A proline, one of an adjacent pair in a loop, sat at the heart of this site, with arginines around it. The target was a bacterial SCP orthologue domain-containing protein from Corynebacterium, possibly just one domain of it, and the binder was an 84-residue helical minibinder. All structures and outcomes here were computed, and none was measured experimentally.

Target: MLDVWPWVKDPENESRPSRSAVAAAVRLTTAQLEQDAPGHSVEVRVPPFAAVQCIEGSVHRRGTPPNVVQCDALTWLRLAGGIIDLDGAVTAGAEVSGAHAGDVSHWIPVVRGI

Starting binder, the first parent sequence: SEEEELDEEVDEILDDVAMESFRLALELGVRPLWSEFFRARERILERFERRLRRASPEERERLREEMRRAMPAMLEFLARAQRQ

This is the structural model for those sequences.
Amino acid sequence: MLDVWPWVKDPENESRPSRSAVAAAVRLTTAQLEQDAPGHSVEVRVPPFAAVQCIEGSVHRRGTPPNVVQCDALTWLRLAGGIIDLDGAVTAGAEVSGAHAGDVSHWIPVVRGI
Amino acid sequence: SEEEELDEEVDEILDDVAMESFRLALELGVRPLWSEFFRARERILERFERRLRRASPEERERLREEMRRAMPAMLEFLARAQRQ
């Protein structure tokens, strides 16, 4: 994994890493969430880099997830690393919809020891 | 450096088009398996990245537009593959 974590911890004082480094970190962490909490009830979107479905639960007809969490890469990585919680992510601009989107919090942090 | 400036310019073009394709996929109601969408899009972006790095500034604008036009075609292909 390319080292994005200095920037994620202190974005005001650390340079943003390359597009490829940020994309890789987002993809690895969203994939880890999908592996930790398999299912189709919540969709986590981190445009433009990744989207995964996760967490057991009810889905809409045709299997679409009723719950969505969408945020930018920095907010996602701060959430995934445990630097902020879901309320902190919403304050930072995350869009959360669906009665059970908060279940993501049971699986945070995705990455420990950063 | 001159290489860092080129990298940043190319990354901005790639990110802009990647964001547009993501939004278009959501807006059109095309709901491919996300893994298939990302796989297909990244192949397109990789091919164009190499061309962008060798291009003049004028050619970069043409390449941006060519890349933008490839995204609806890719989404239509994925939508056909998913029809039941």

## Design 1: positions 11 and 18

The binder's D11 lay against the target's R19, and A18 against P48. The substitutions were D to N at position 11 and A to L at position 18. The design scored far below the parent sequence and could not be placed reliably. Lost charge or crowding at the proline might explain this.

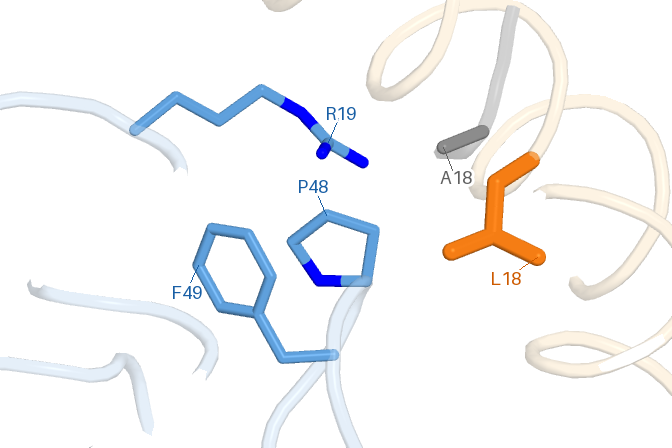
A to L at position 18, overlaid on the earlier pose near target R19 and P48, with the old side chain gray, the new orange and target residues blue. Throughout, dashed lines are the polar contacts of just the one model drawn; the discussion ignores those that don't recur across predictions.

## Design 2: positions 22 and 38

F to L at positions 22 and 38 replaced rings that covered the target's R45, P47, P48 and A51, and its F49 through A51, respectively. The pair was computed to be strongly unfavorable. No dependable pose emerged, perhaps because too much nonpolar surface disappeared at once.

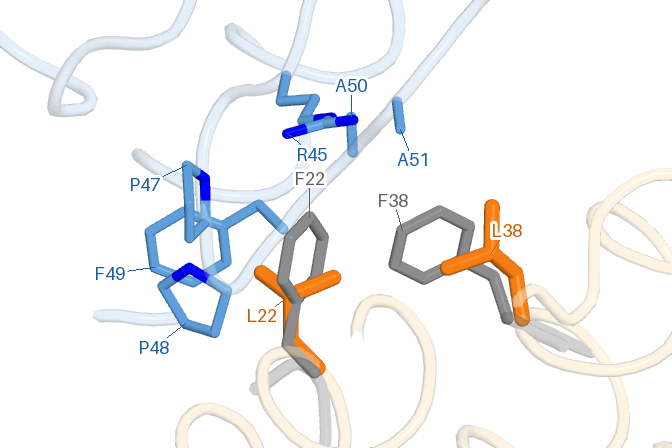
F to L at positions 22 and 38, overlaid on the earlier pose beside target P47 through A51.

## Design 3: positions 11, 18 and 41

D to Y at position 11 and A to I at position 18 altered the neighbors of target R19 and P48. R to Y at position 41 replaced a hydrogen-bond donor to the P48 backbone. The design came out far behind, its placement uncertain. Again, extra bulk beside the proline was a possible cause.

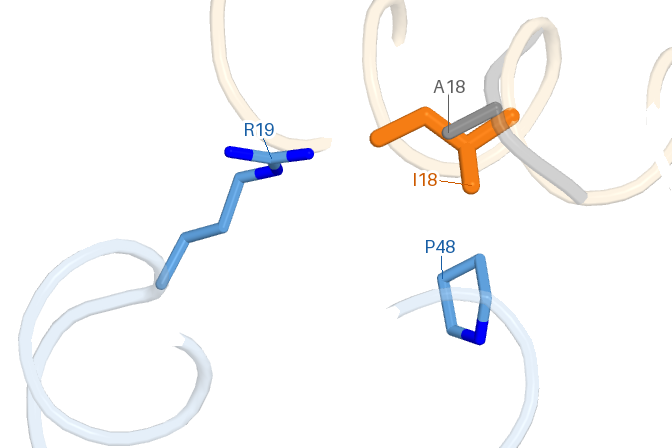
A to I at position 18, overlaid on the earlier pose near target R19 and P48.

## Design 4: positions 19, 22 and 45

The binder's M19 and F22 both covered the target's proline pair, while its L45 grazed target R19. The substitutions were M to A at position 19, F to L at position 22 and L to E at position 45. Together they were predicted to be very harmful. Binder E45 gained a salt bridge to R19, but A19 only brushed P48 and L22 missed R45 and A51. The bridge apparently could not offset the thinner packing.

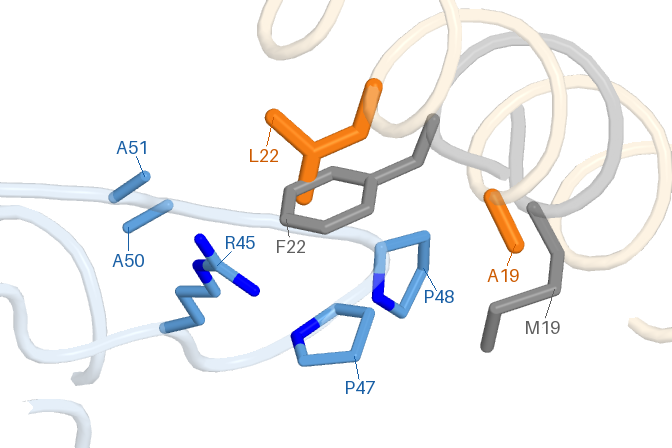
F to L at position 22 and M to A at position 19, beside target R45, P47 and P48.

## Design 5: positions 22, 38 and 41

F to Y at position 22, F to R at position 38 and R to N at position 41 changed the side chains along target P47 through A51. This scored far below the parent sequence, with no trustworthy pose. An arginine facing nonpolar residues was one plausible culprit.

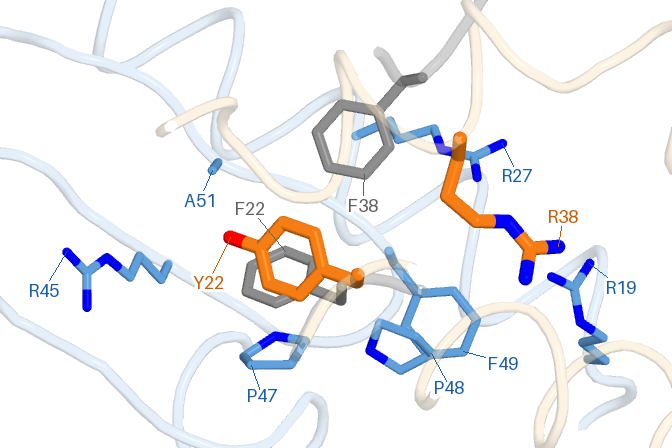
F to Y at position 22 and F to R at position 38, overlaid on the earlier pose near target P47, P48 and F49.

## Design 6: positions 15, 38 and 72

D to E at position 15 lengthened a salt-bridge partner of target R19, F to I at position 38 removed the ring over F49 through A51, and P to A at position 72 lay off the interface. The prediction put the design far behind. E15 kept the bridge and reached P48, but I38 touched only A50. Binder W34 lost target E43 and D11 slipped off R19, suggesting a looser fit overall.

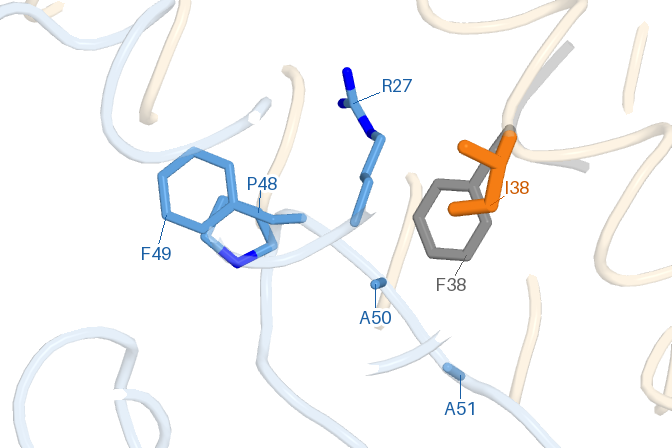
F to I at position 38, beside target F49, A50 and A51.

## Design 7: positions 22 and 26

The binder's F22 and L26 both leaned on target R45. F to W at position 22 with L to R at position 26 was computed to be very unfavorable. W22 missed P48, binder W34 lost E43, and R26 brought a positive charge close to R45, which probably repelled it.

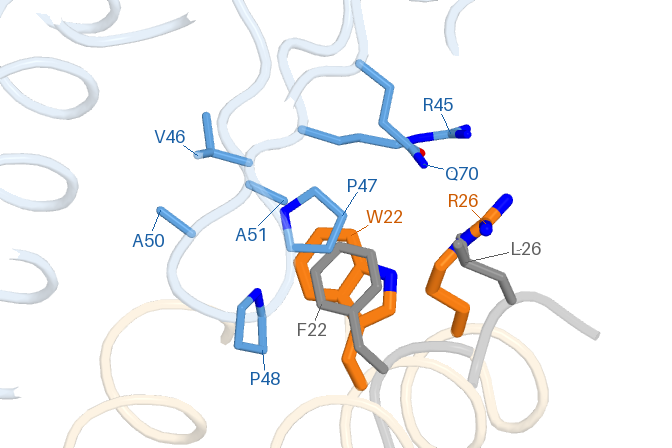
F to W at position 22 and L to R at position 26, near target R45 and P47.

## Design 8: positions 22 and 26

F to W at position 22 returned, now with L to E at position 26, replacing the same neighbors of target R45. The design scored below the parent sequence. W22 spread along R45 through P48 and onto A50, while E26 only skimmed R45 and Q70. The acid appeared better tolerated than arginine, yet formed no salt bridge.

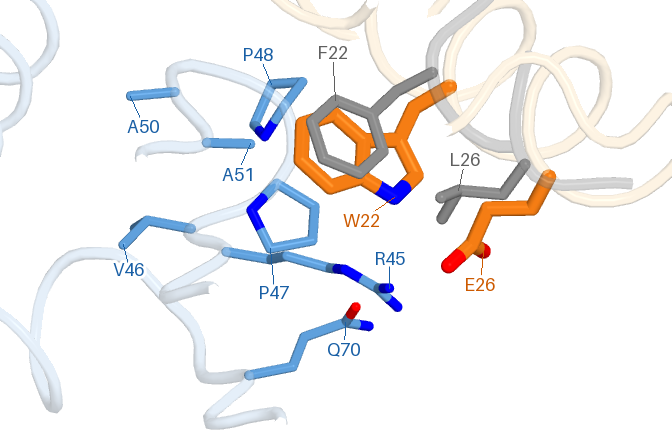
F to W at position 22 and L to E at position 26, near target R45, P48 and Q70.

## Design 9: positions 39, 41 and 67

R to Q at position 41 removed a charge that sat near target R19 and R27 while bonding to the P48 backbone. R to E at position 39 and M to A at position 67 lay outside the interface. The set was predicted to be harmless, scoring about level. Q41 merely grazed P48, and binder F22 lost P48 and A51, possibly cancelling any relief from repulsion.

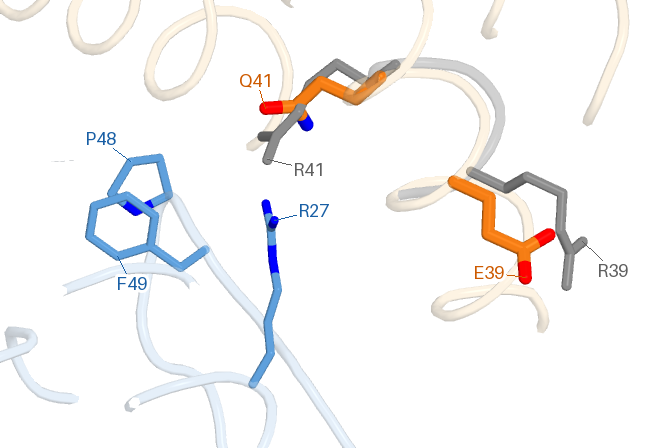
R to Q at position 41 and R to E at position 39, with target R27 and P48.

## Design 10: positions 31, 38 and 41

R to S at position 31 and R to Q at position 41 removed charges near target R45 and near R19 and R27, respectively. F to I at position 38 replaced the ring over F49 through A51. The design came out ahead and became the parent sequence. S31 hydrogen-bonded to target Q53, Q41 to the P48 backbone, and I38 rested against R27 and A50. Reduced repulsion was a likely contributor, although no substitution was isolated.

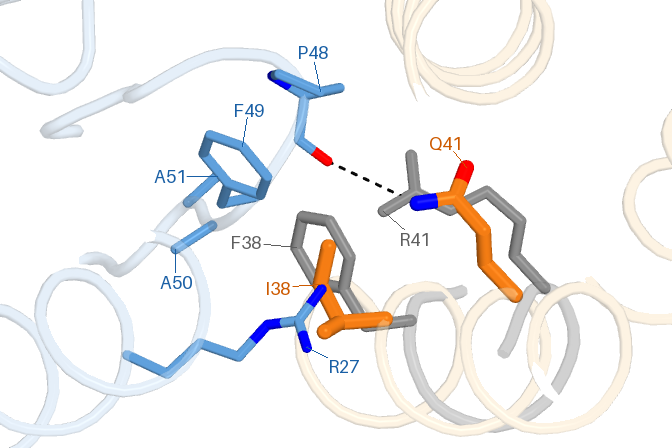
F to I at position 38 and R to Q at position 41, near target R27, P48 and A50.

## Design 11: positions 18, 32 and 42

The binder's A18 touched target P48, P32 had no steady partner, and E42 bridged to R27. With A to F at position 18, P to E at position 32 and E to Q at position 42, the design scored far lower. The binder adopted another pose, with F18 along R45 through P48 and Q42 scarcely reaching R27. The ring may not have fitted the original arrangement.

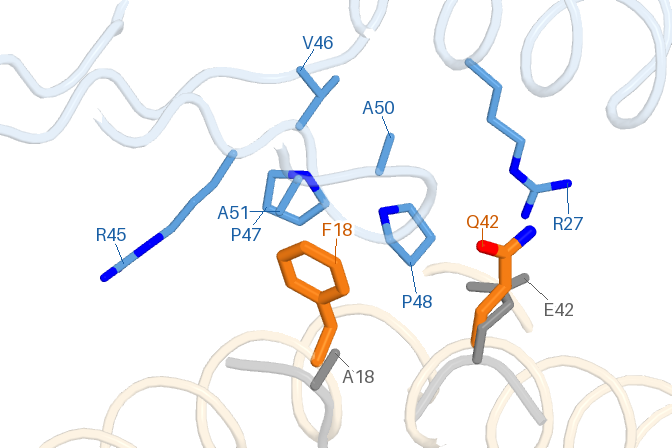
A to F at position 18 and E to Q at position 42, with the old binder overlaid on the new pose near target R27 and P48.

## Design 12: positions 15 and 26

D to E at position 15 extended the acid paired with target R19, and L to V at position 26 shortened a neighbor of R45. This was computed to be favorable, and both were carried forward. E15 bridged to R16 and touched P48, V26 stayed against R45, and binder E42 gained a bridge to R19. Longer reach plausibly helped, though it had not rescued design 6.

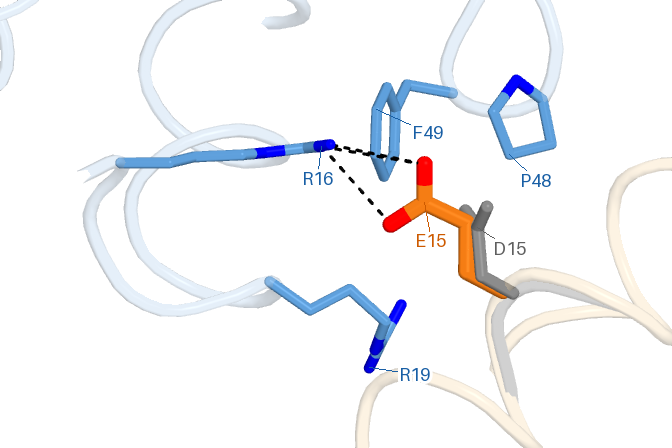
D to E at position 15, beside target R16, R19 and P48.

## Design 13: positions 15 and 26

E to D at position 15 shortened the partner of target R16 and P48, while V to E at position 26 replaced a nonpolar contact with R45. The pair was predicted to be very harmful. D15 returned to R19, E26 hydrogen-bonded to Q70 instead of covering R45, and binder F22 lost A50 and A51. The new bond seemed poor compensation.

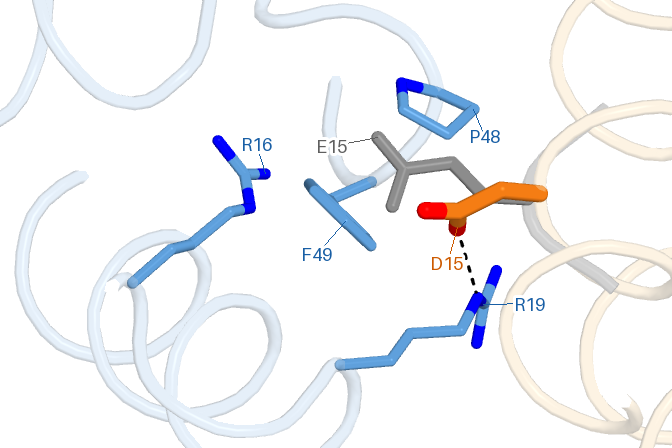
E to D at position 15, near target R16 and R19.

## Design 14: positions 8, 64 and 73

E to R at position 8, R to K at position 64 and A to P at position 73 all changed residues without steady target contacts. The design scored above the parent sequence and replaced it. The new residues made no lasting contacts either, leaving the gain unexplained.

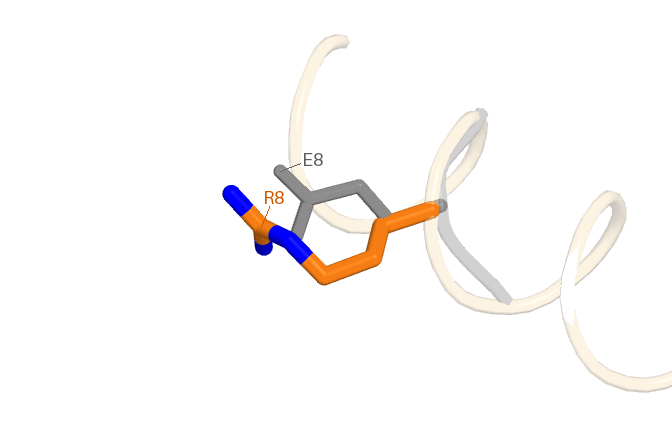
E to R at position 8, with no target residue close enough to draw.

## Design 15: positions 15, 32 and 42

The binder's E15 now bridged to target R16 and R19, E42 bridged to R19 and R27, and P32 brushed Q53. E to D at position 15, P to Y at position 32 and E to K at position 42 came out behind in the prediction. The pose shifted, and Y32 met Q53 and made a backbone hydrogen bond to E43. D15 held only R19 and K42 had no steady partner, so lost salt bridges probably mattered.

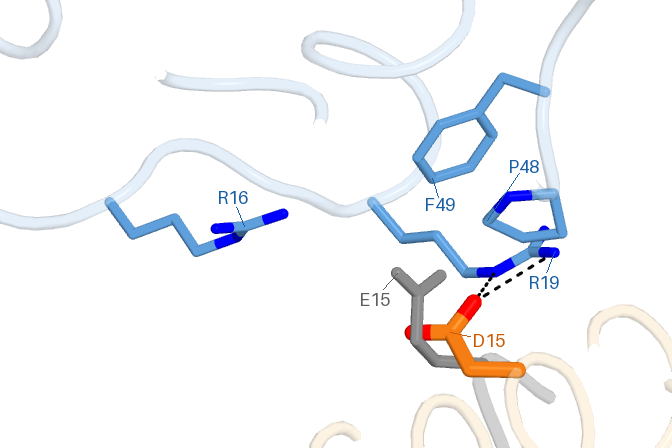
E to D at position 15, with target R16, R19 and P48.

## Design 16: positions 15, 26 and 81

E to D at position 15 and V to E at position 26 again changed the partners of target R16, R19, P48 and R45, alongside the noncontacting A to L at position 81. The combination was computed to be strongly unfavorable. D15 retained only R19, E26 turned to Q70, and L81 made no steady contact. The echo of design 13 implicated the shared pair.

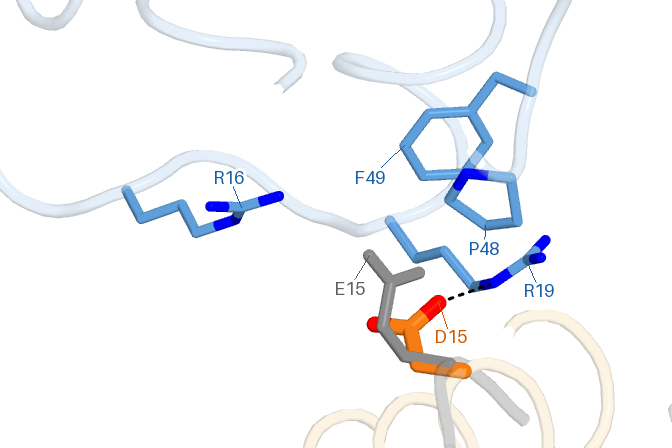
E to D at position 15, alongside target R16, R19 and P48.

## What this target wanted

Design 14, which included the substitutions of designs 10 and 12, was the best overall. It scored far above the starting binder and had a confidently predicted interface.

Final binder: SEEEELDREVDEILEDVAMESFRLAVELGVSPLWSEFIRAQERILERFERRLRRASPEERERLKEEMRRAMPPMLEFLARAQRQ

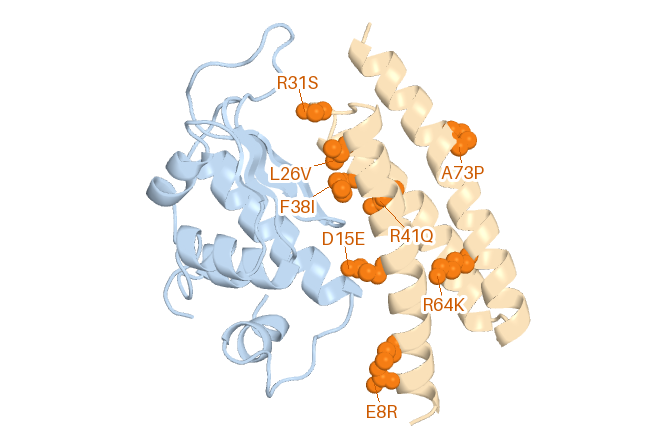
The final complex, with the target pale blue, the binder pale orange and side chains that differ from the start as orange spheres.

The predictions favored nonpolar cover for the target's P47 and P48, supplied by a small A18, M19 and the ring of F22. Binder V26 lay against target R45, I38 against A50, and W34 against E43 and A51. Around this core, they favored acids facing the target's R16, R19 and R27: binder D11, E15 and E42, with L14 also touching R19. Neutral hydrogen bonders suited positions 31 and 41, with serine reaching target E43 and Q53 and glutamine the P48 backbone.

Because substitutions always came in groups, individual assignments remained inferences. The predictions argued against enlarging binder position 18, replacing F22, charging position 26, removing the acids at 11 or 42, and placing positive side chains near the target's arginines.